The target was an HTH iclR-type domain-containing protein from unclassified Elusimicrobiota, and the binder was a nanobody.

Target sequence: MPMRMPAPQERNPFADSASMLLRVALSSPDKAWGIRELSRMAGTSPALTILSLRQLQRIGLASRESPTEARFLYPIQLLRDWAAWYAMKPVKYYRFSIDGVTDPNAILNLLSKGRVRLPGPWALTCMAGASLAAPYATFSEVHIHLPRADRIRRSWQDVLRLIPDRLGPIHLIQPYYADSGLYGAQVIRKLPVVSEIQLYLDCYRYPVRGREQAEHILSRVLMPRWRDAR

Starting nanobody, numbered sequentially along the chain: EVQLVESGGGLVQPGGSLTLSCAASGFTFEFFSMAWYRQAPGKKRELVAGIDYGGDTEYMDSVKGRFTISRDNAKNSVYLQMNSLRAEDTAVYYCAASFMRRREPSYWGQGTLVTVSS

The site on the target comprised helical Met20, the helix and loop running from Arg40 to Ser45, a patch including Arg115 and Pro121, and the stretch from Asp179 to Val187. The nanobody met it mainly through CDR1 and CDR3. All structures and effects described here were computed, and none was confirmed by experiment.

## Round 1: Glu104Ile

Glu104, in CDR3, only grazed target Thr44 before it was changed to isoleucine. The variant outperformed the start in silico and became the incumbent. Ile104 lay against target Gly43 and Thr44, and binder Tyr107 gained contact with target Met41, although binder Arg102 lost its hydrogen bond to the Gly43 backbone. Closer packing along this loop probably explained the gain.

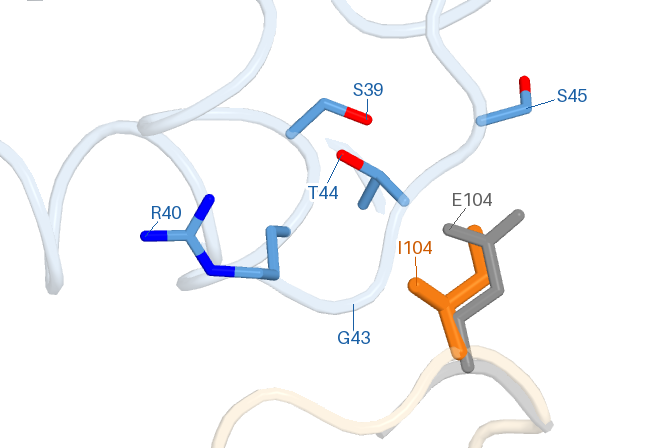
Glu104Ile beside target Gly43, Thr44 and Ser45, with the old side chain gray, the new one orange and target residues blue. Here and below, any dashes link polar atoms that lie close in one sampled model; the description keeps to bonds found in a majority of the models.

## Round 2: Ser106Asn

Asparagine replaced CDR3 Ser106, which hydrogen-bonded to the backbone of target Arg40 and Met41 and rested against Met41. The modelled interaction got much weaker, and serine stayed. Asn106 kept only the hydrogen bond to Met41, and binder Tyr107 lost its contact with that residue. This close approach to the target helix seemed to need a small side chain.

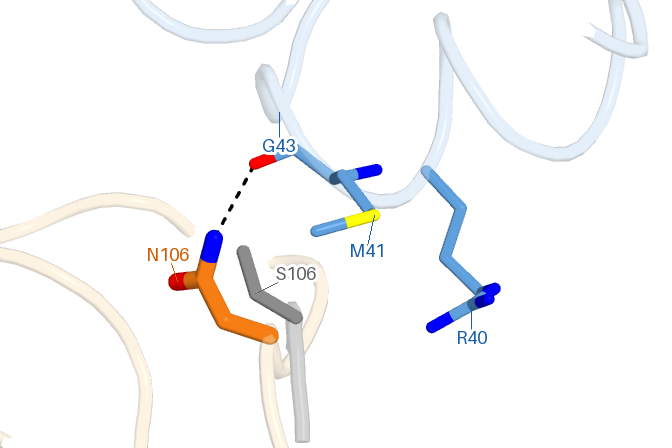
Ser106Asn with target Arg40, Met41 and Gly43.

## Round 3: Tyr53Phe

This edit removed the hydroxyl from Tyr53, a CDR2 residue lying against target Pro121. It was predicted to be neutral and was not kept. Phe53 held the same contact, suggesting that the hydroxyl was dispensable. A new salt bridge between binder Arg101 and target Asp179 brought no net gain.

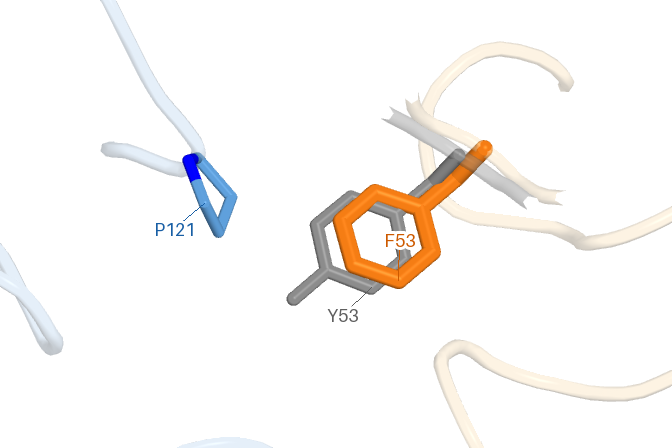
Tyr53Phe next to target Pro121.

## Round 4: Phe99Val

Phe99 in CDR3, which sat among target Met20, Asp179, Leu182 and Tyr183, was changed to valine. The variant underperformed the incumbent by a wide margin in silico and was dropped. Val99 reached only Met20 and Tyr183, and the nanobody shifted. Binder Asp56 gained a salt bridge to target Arg151, but binder Met100, Arg102 and Ser106 each lost a contact. The short, beta-branched side chain probably could not fill the space.

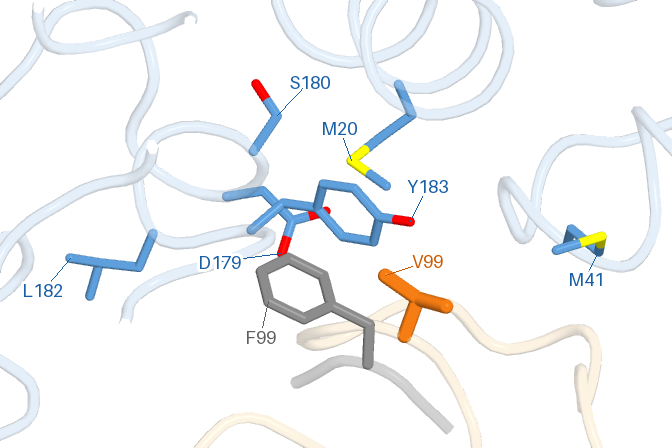
Phe99Val among target Met20, Asp179, Leu182 and Tyr183.

## Round 5: Phe99Leu

Leucine was tried in place of the same ring, which touched target Met20, Asp179, Leu182 and Tyr183. The modelled interaction hardly changed, so the incumbent stood. Leu99 exchanged Asp179 for target Ser180 and kept the other partners, while contacts elsewhere were both gained and lost. Aromaticity appeared unnecessary if the side chain still spanned this patch.

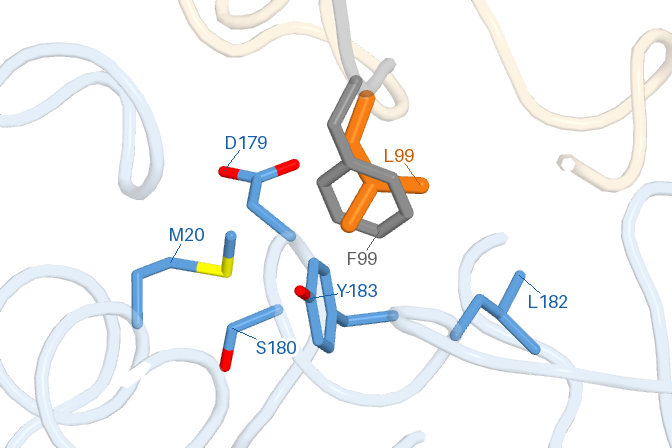
Phe99Leu with target Met20, Ser180, Leu182 and Tyr183.

## Round 6: Phe99Ile

Phe99, bridging target Met20 and the Asp179 to Tyr183 segment, was next changed to isoleucine. The edit was predicted to be strongly deleterious and was discarded. The nanobody could not be placed reliably, which left no contacts to interpret. Since isoleucine and leucine are isomers, branching next to the backbone was a plausible cause.

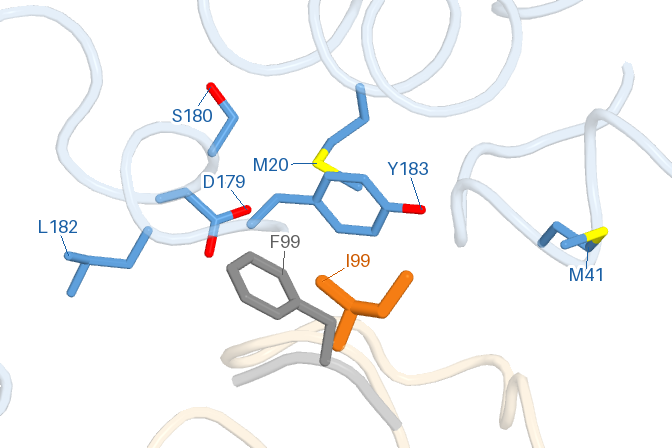
Phe99Ile with target Met20, Met41, Leu182 and Tyr183.

## Round 7: Phe31Ile

In CDR1, isoleucine replaced Phe31, whose ring covered target Pro121, Leu182 and Ala185. The modelled interaction got weaker, and phenylalanine was retained. Ile31 touched only Leu182, so the broad ring was probably needed to reach across these separate parts of the target chain.

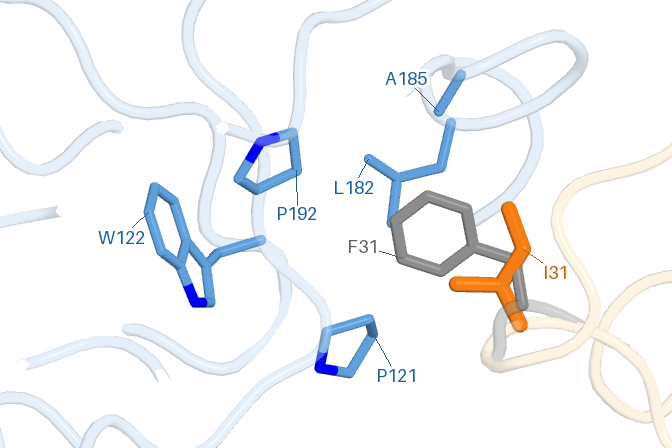
Phe31Ile near target Pro121, Leu182 and Ala185.

## Round 8: Thr28Ile

Thr28, a CDR1 residue hydrogen-bonded to the backbone of target Ala185, became isoleucine. Predicted to be beneficial, the edit joined Glu104Ile in the incumbent. Ile28 gave up the hydrogen bond and settled along target Ala185, Gln186 and Val187. The added nonpolar contact with this strand likely outweighed a bond that water could also supply.

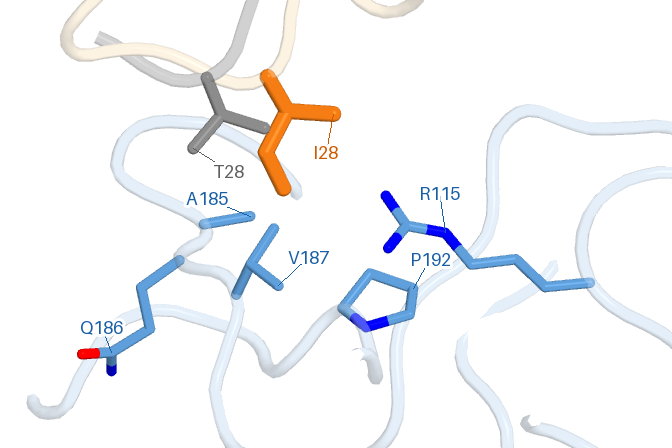
Thr28Ile alongside target Ala185, Gln186 and Val187.

## Round 9: Glu30His

Histidine replaced Glu30 of CDR1, which formed a salt bridge with target Arg115. The variant underperformed in silico and was set aside. His30 merely brushed target Gly120 and Pro121, and the nanobody moved. Binder Phe31 gained target Trp122, but binder Phe99 and Arg102 both left target Met20, and Arg102 lost a salt bridge to target Asp179. The charge pair with Arg115 may have helped hold the whole binder in register.

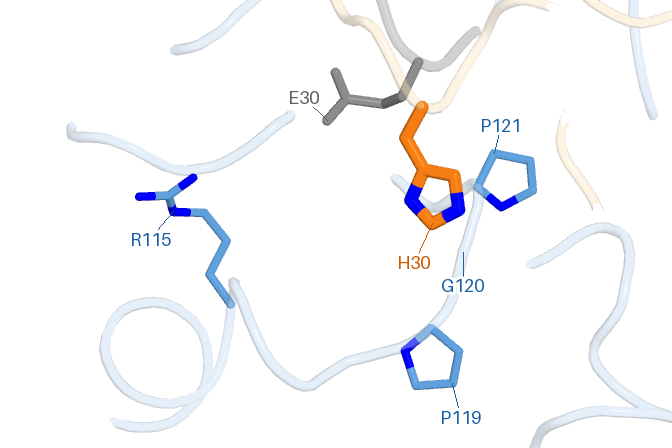
Glu30His with target Arg115, Gly120 and Pro121.

## Round 10: Phe32Tyr

This edit added a hydroxyl to Phe32, a CDR1 residue with no consistent target contact. The modelled interaction got stronger, and the variant became the incumbent. Tyr32 made only glancing contact with target Tyr183, too little to explain the improvement.

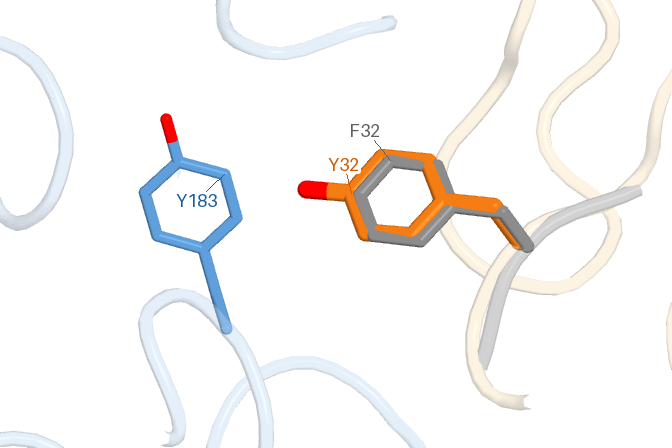
Phe32Tyr near target Tyr183.

## Round 11: Met100Leu

Met100 in CDR3 lay against target Pro121, Asp179 and Leu182 and was changed to leucine. The prediction was deleterious, so methionine stayed. Leu100 kept Pro121 and Asp179 but lost Leu182, and neighbouring binder Phe99 lost Asp179. Methionine's longer, flexible chain probably followed this surface more closely.

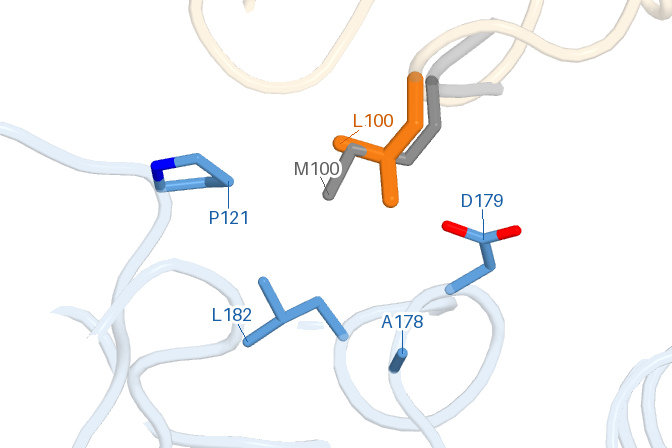
Met100Leu among target Pro121, Asp179 and Leu182.

## Round 12: Arg102Lys

Lysine took the place of CDR3 Arg102, which touched target Met20 and Gly43. In silico the variant performed about as well as the incumbent, and it was not adopted. Lys102 retained only Gly43, and binder Met100 lost target Leu182. Either long, positive side chain seemed acceptable, though the contacts did not explain why these losses cost so little.

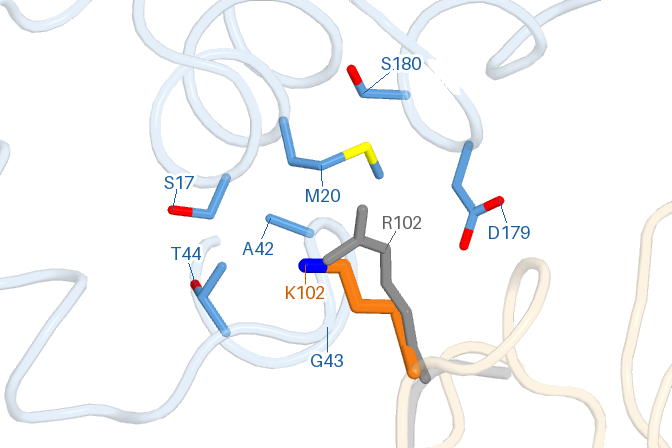
Arg102Lys with target Met20, Gly43 and Asp179.

## Round 13: Phe99His

Phe99, still in contact with target Met20, Asp179, Leu182 and Tyr183, was changed to histidine. The edit was predicted to be neutral, leaving the incumbent in place. His99 lost Asp179, kept the other partners and hydrogen-bonded to the Tyr183 backbone. Its flat ring probably filled much the same space, with the new bond perhaps offsetting the cost of burying polar atoms.

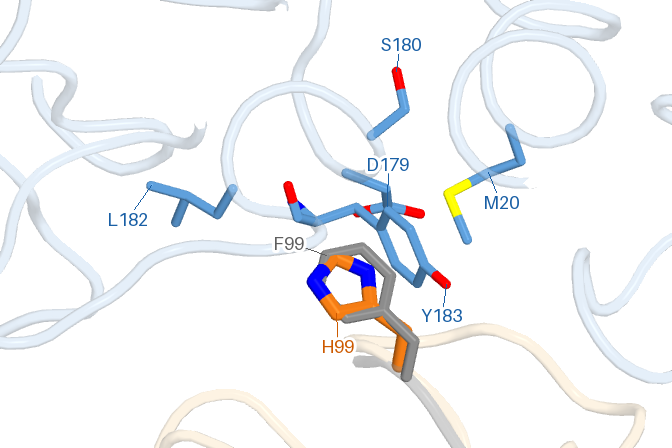
Phe99His among target Met20, Leu182 and Tyr183.

## Round 14: Ile104Arg

Arginine replaced Ile104, the CDR3 residue resting on target Gly43 and Thr44. The modelled interaction stayed about level, and isoleucine was kept. Arg104 hydrogen-bonded to target Ser39 and leaned on target Arg40. These contacts apparently made up for those on the loop, suggesting that this position could engage the target in more than one way.

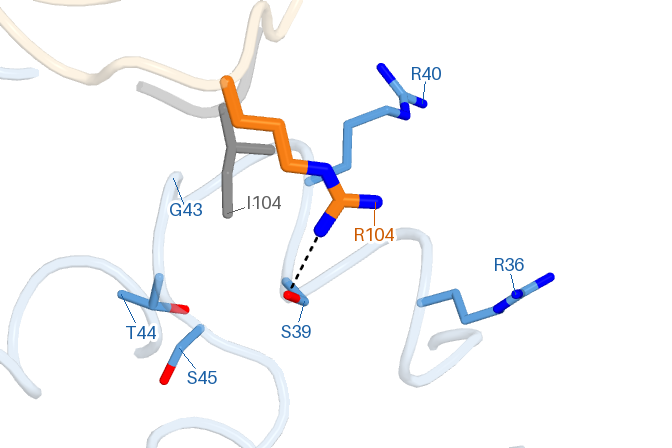
Ile104Arg beside target Ser39, Arg40, Gly43 and Thr44.

## Round 15: Phe99Asn

Asparagine was substituted for Phe99 at its contact with target Met20, Asp179, Leu182 and Tyr183. The variant underperformed heavily in silico and was dropped. Asn99 held only Tyr183, and a new contact between binder Ile104 and target Ser45 did not compensate. Because histidine had been tolerated, too little packing surface was a likelier cause than polarity alone.

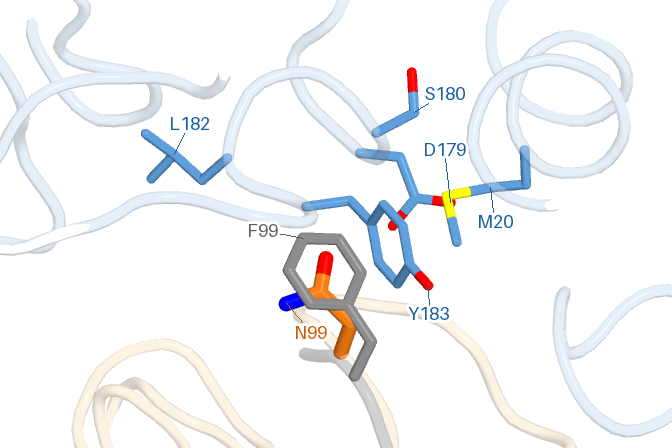
Phe99Asn with target Met20, Asp179, Leu182 and Tyr183.

## Round 16: Ser98Ala

Ser98 in CDR3, which had no lasting contact with the target, became alanine. The edit was predicted to be neutral and was not carried forward. Ala98 also stayed clear of the target, so the hydroxyl seemed to contribute little.

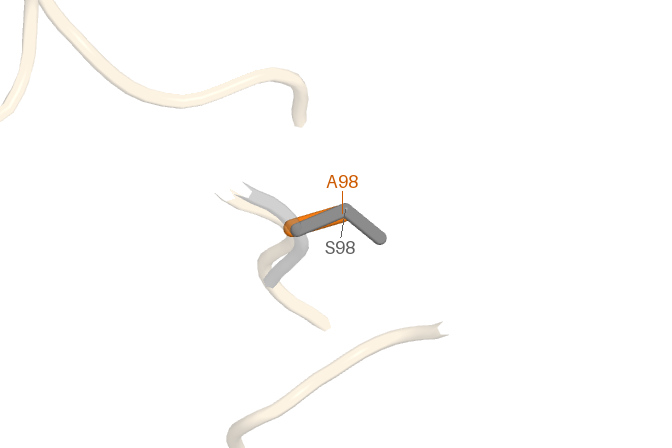
Ser98Ala, with no target residue near enough to be drawn.

## The final design

The best design was Thr28Ile/Phe32Tyr/Glu104Ile, the incumbent since round 10. It far outperformed the start in silico, and its interface was predicted with confidence.

Final sequence: EVQLVESGGGLVQPGGSLTLSCAASGFIFEFYSMAWYRQAPGKKRELVAGIDYGGDTEYMDSVKGRFTISRDNAKNSVYLQMNSLRAEDTAVYYCAASFMRRRIPSYWGQGTLVTVSS

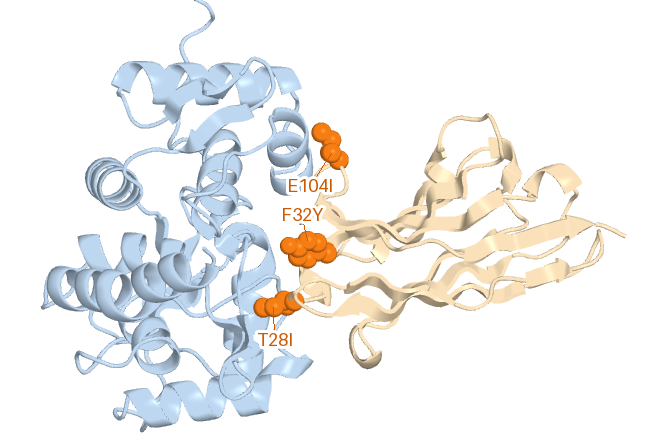
The final complex, with the target pale blue, the binder pale orange and side chains that differ from the start shown as orange spheres.

## What the predictions favored

The predictions favored a largely nonpolar core, with binder Phe31, Phe99 and Met100 covering target Met20, Pro121, Leu182 and Tyr183. Position 99 needed a side chain that reached Met20, Leu182 and Tyr183 together, as phenylalanine, leucine and histidine did. Position 31 did better with a broad ring, and position 100 with flexible methionine.

Around that core, the models preferred an acidic residue at binder position 30 facing target Arg115, a small serine at 106 against the target backbone at Arg40 and Met41, and nonpolar isoleucine at 28 along target Ala185 to Val187. Isoleucine or arginine served at binder position 104, and tyrosine was favored at 32 for unclear reasons. Positions 53, 98 and 102 tolerated conservative edits.

The choices to avoid in the binder, by these predictions, were beta-branched or small side chains at 99, isoleucine at 31, leucine at 100, the bulkier asparagine at 106, glutamate at 104 and loss of the negative charge at 30.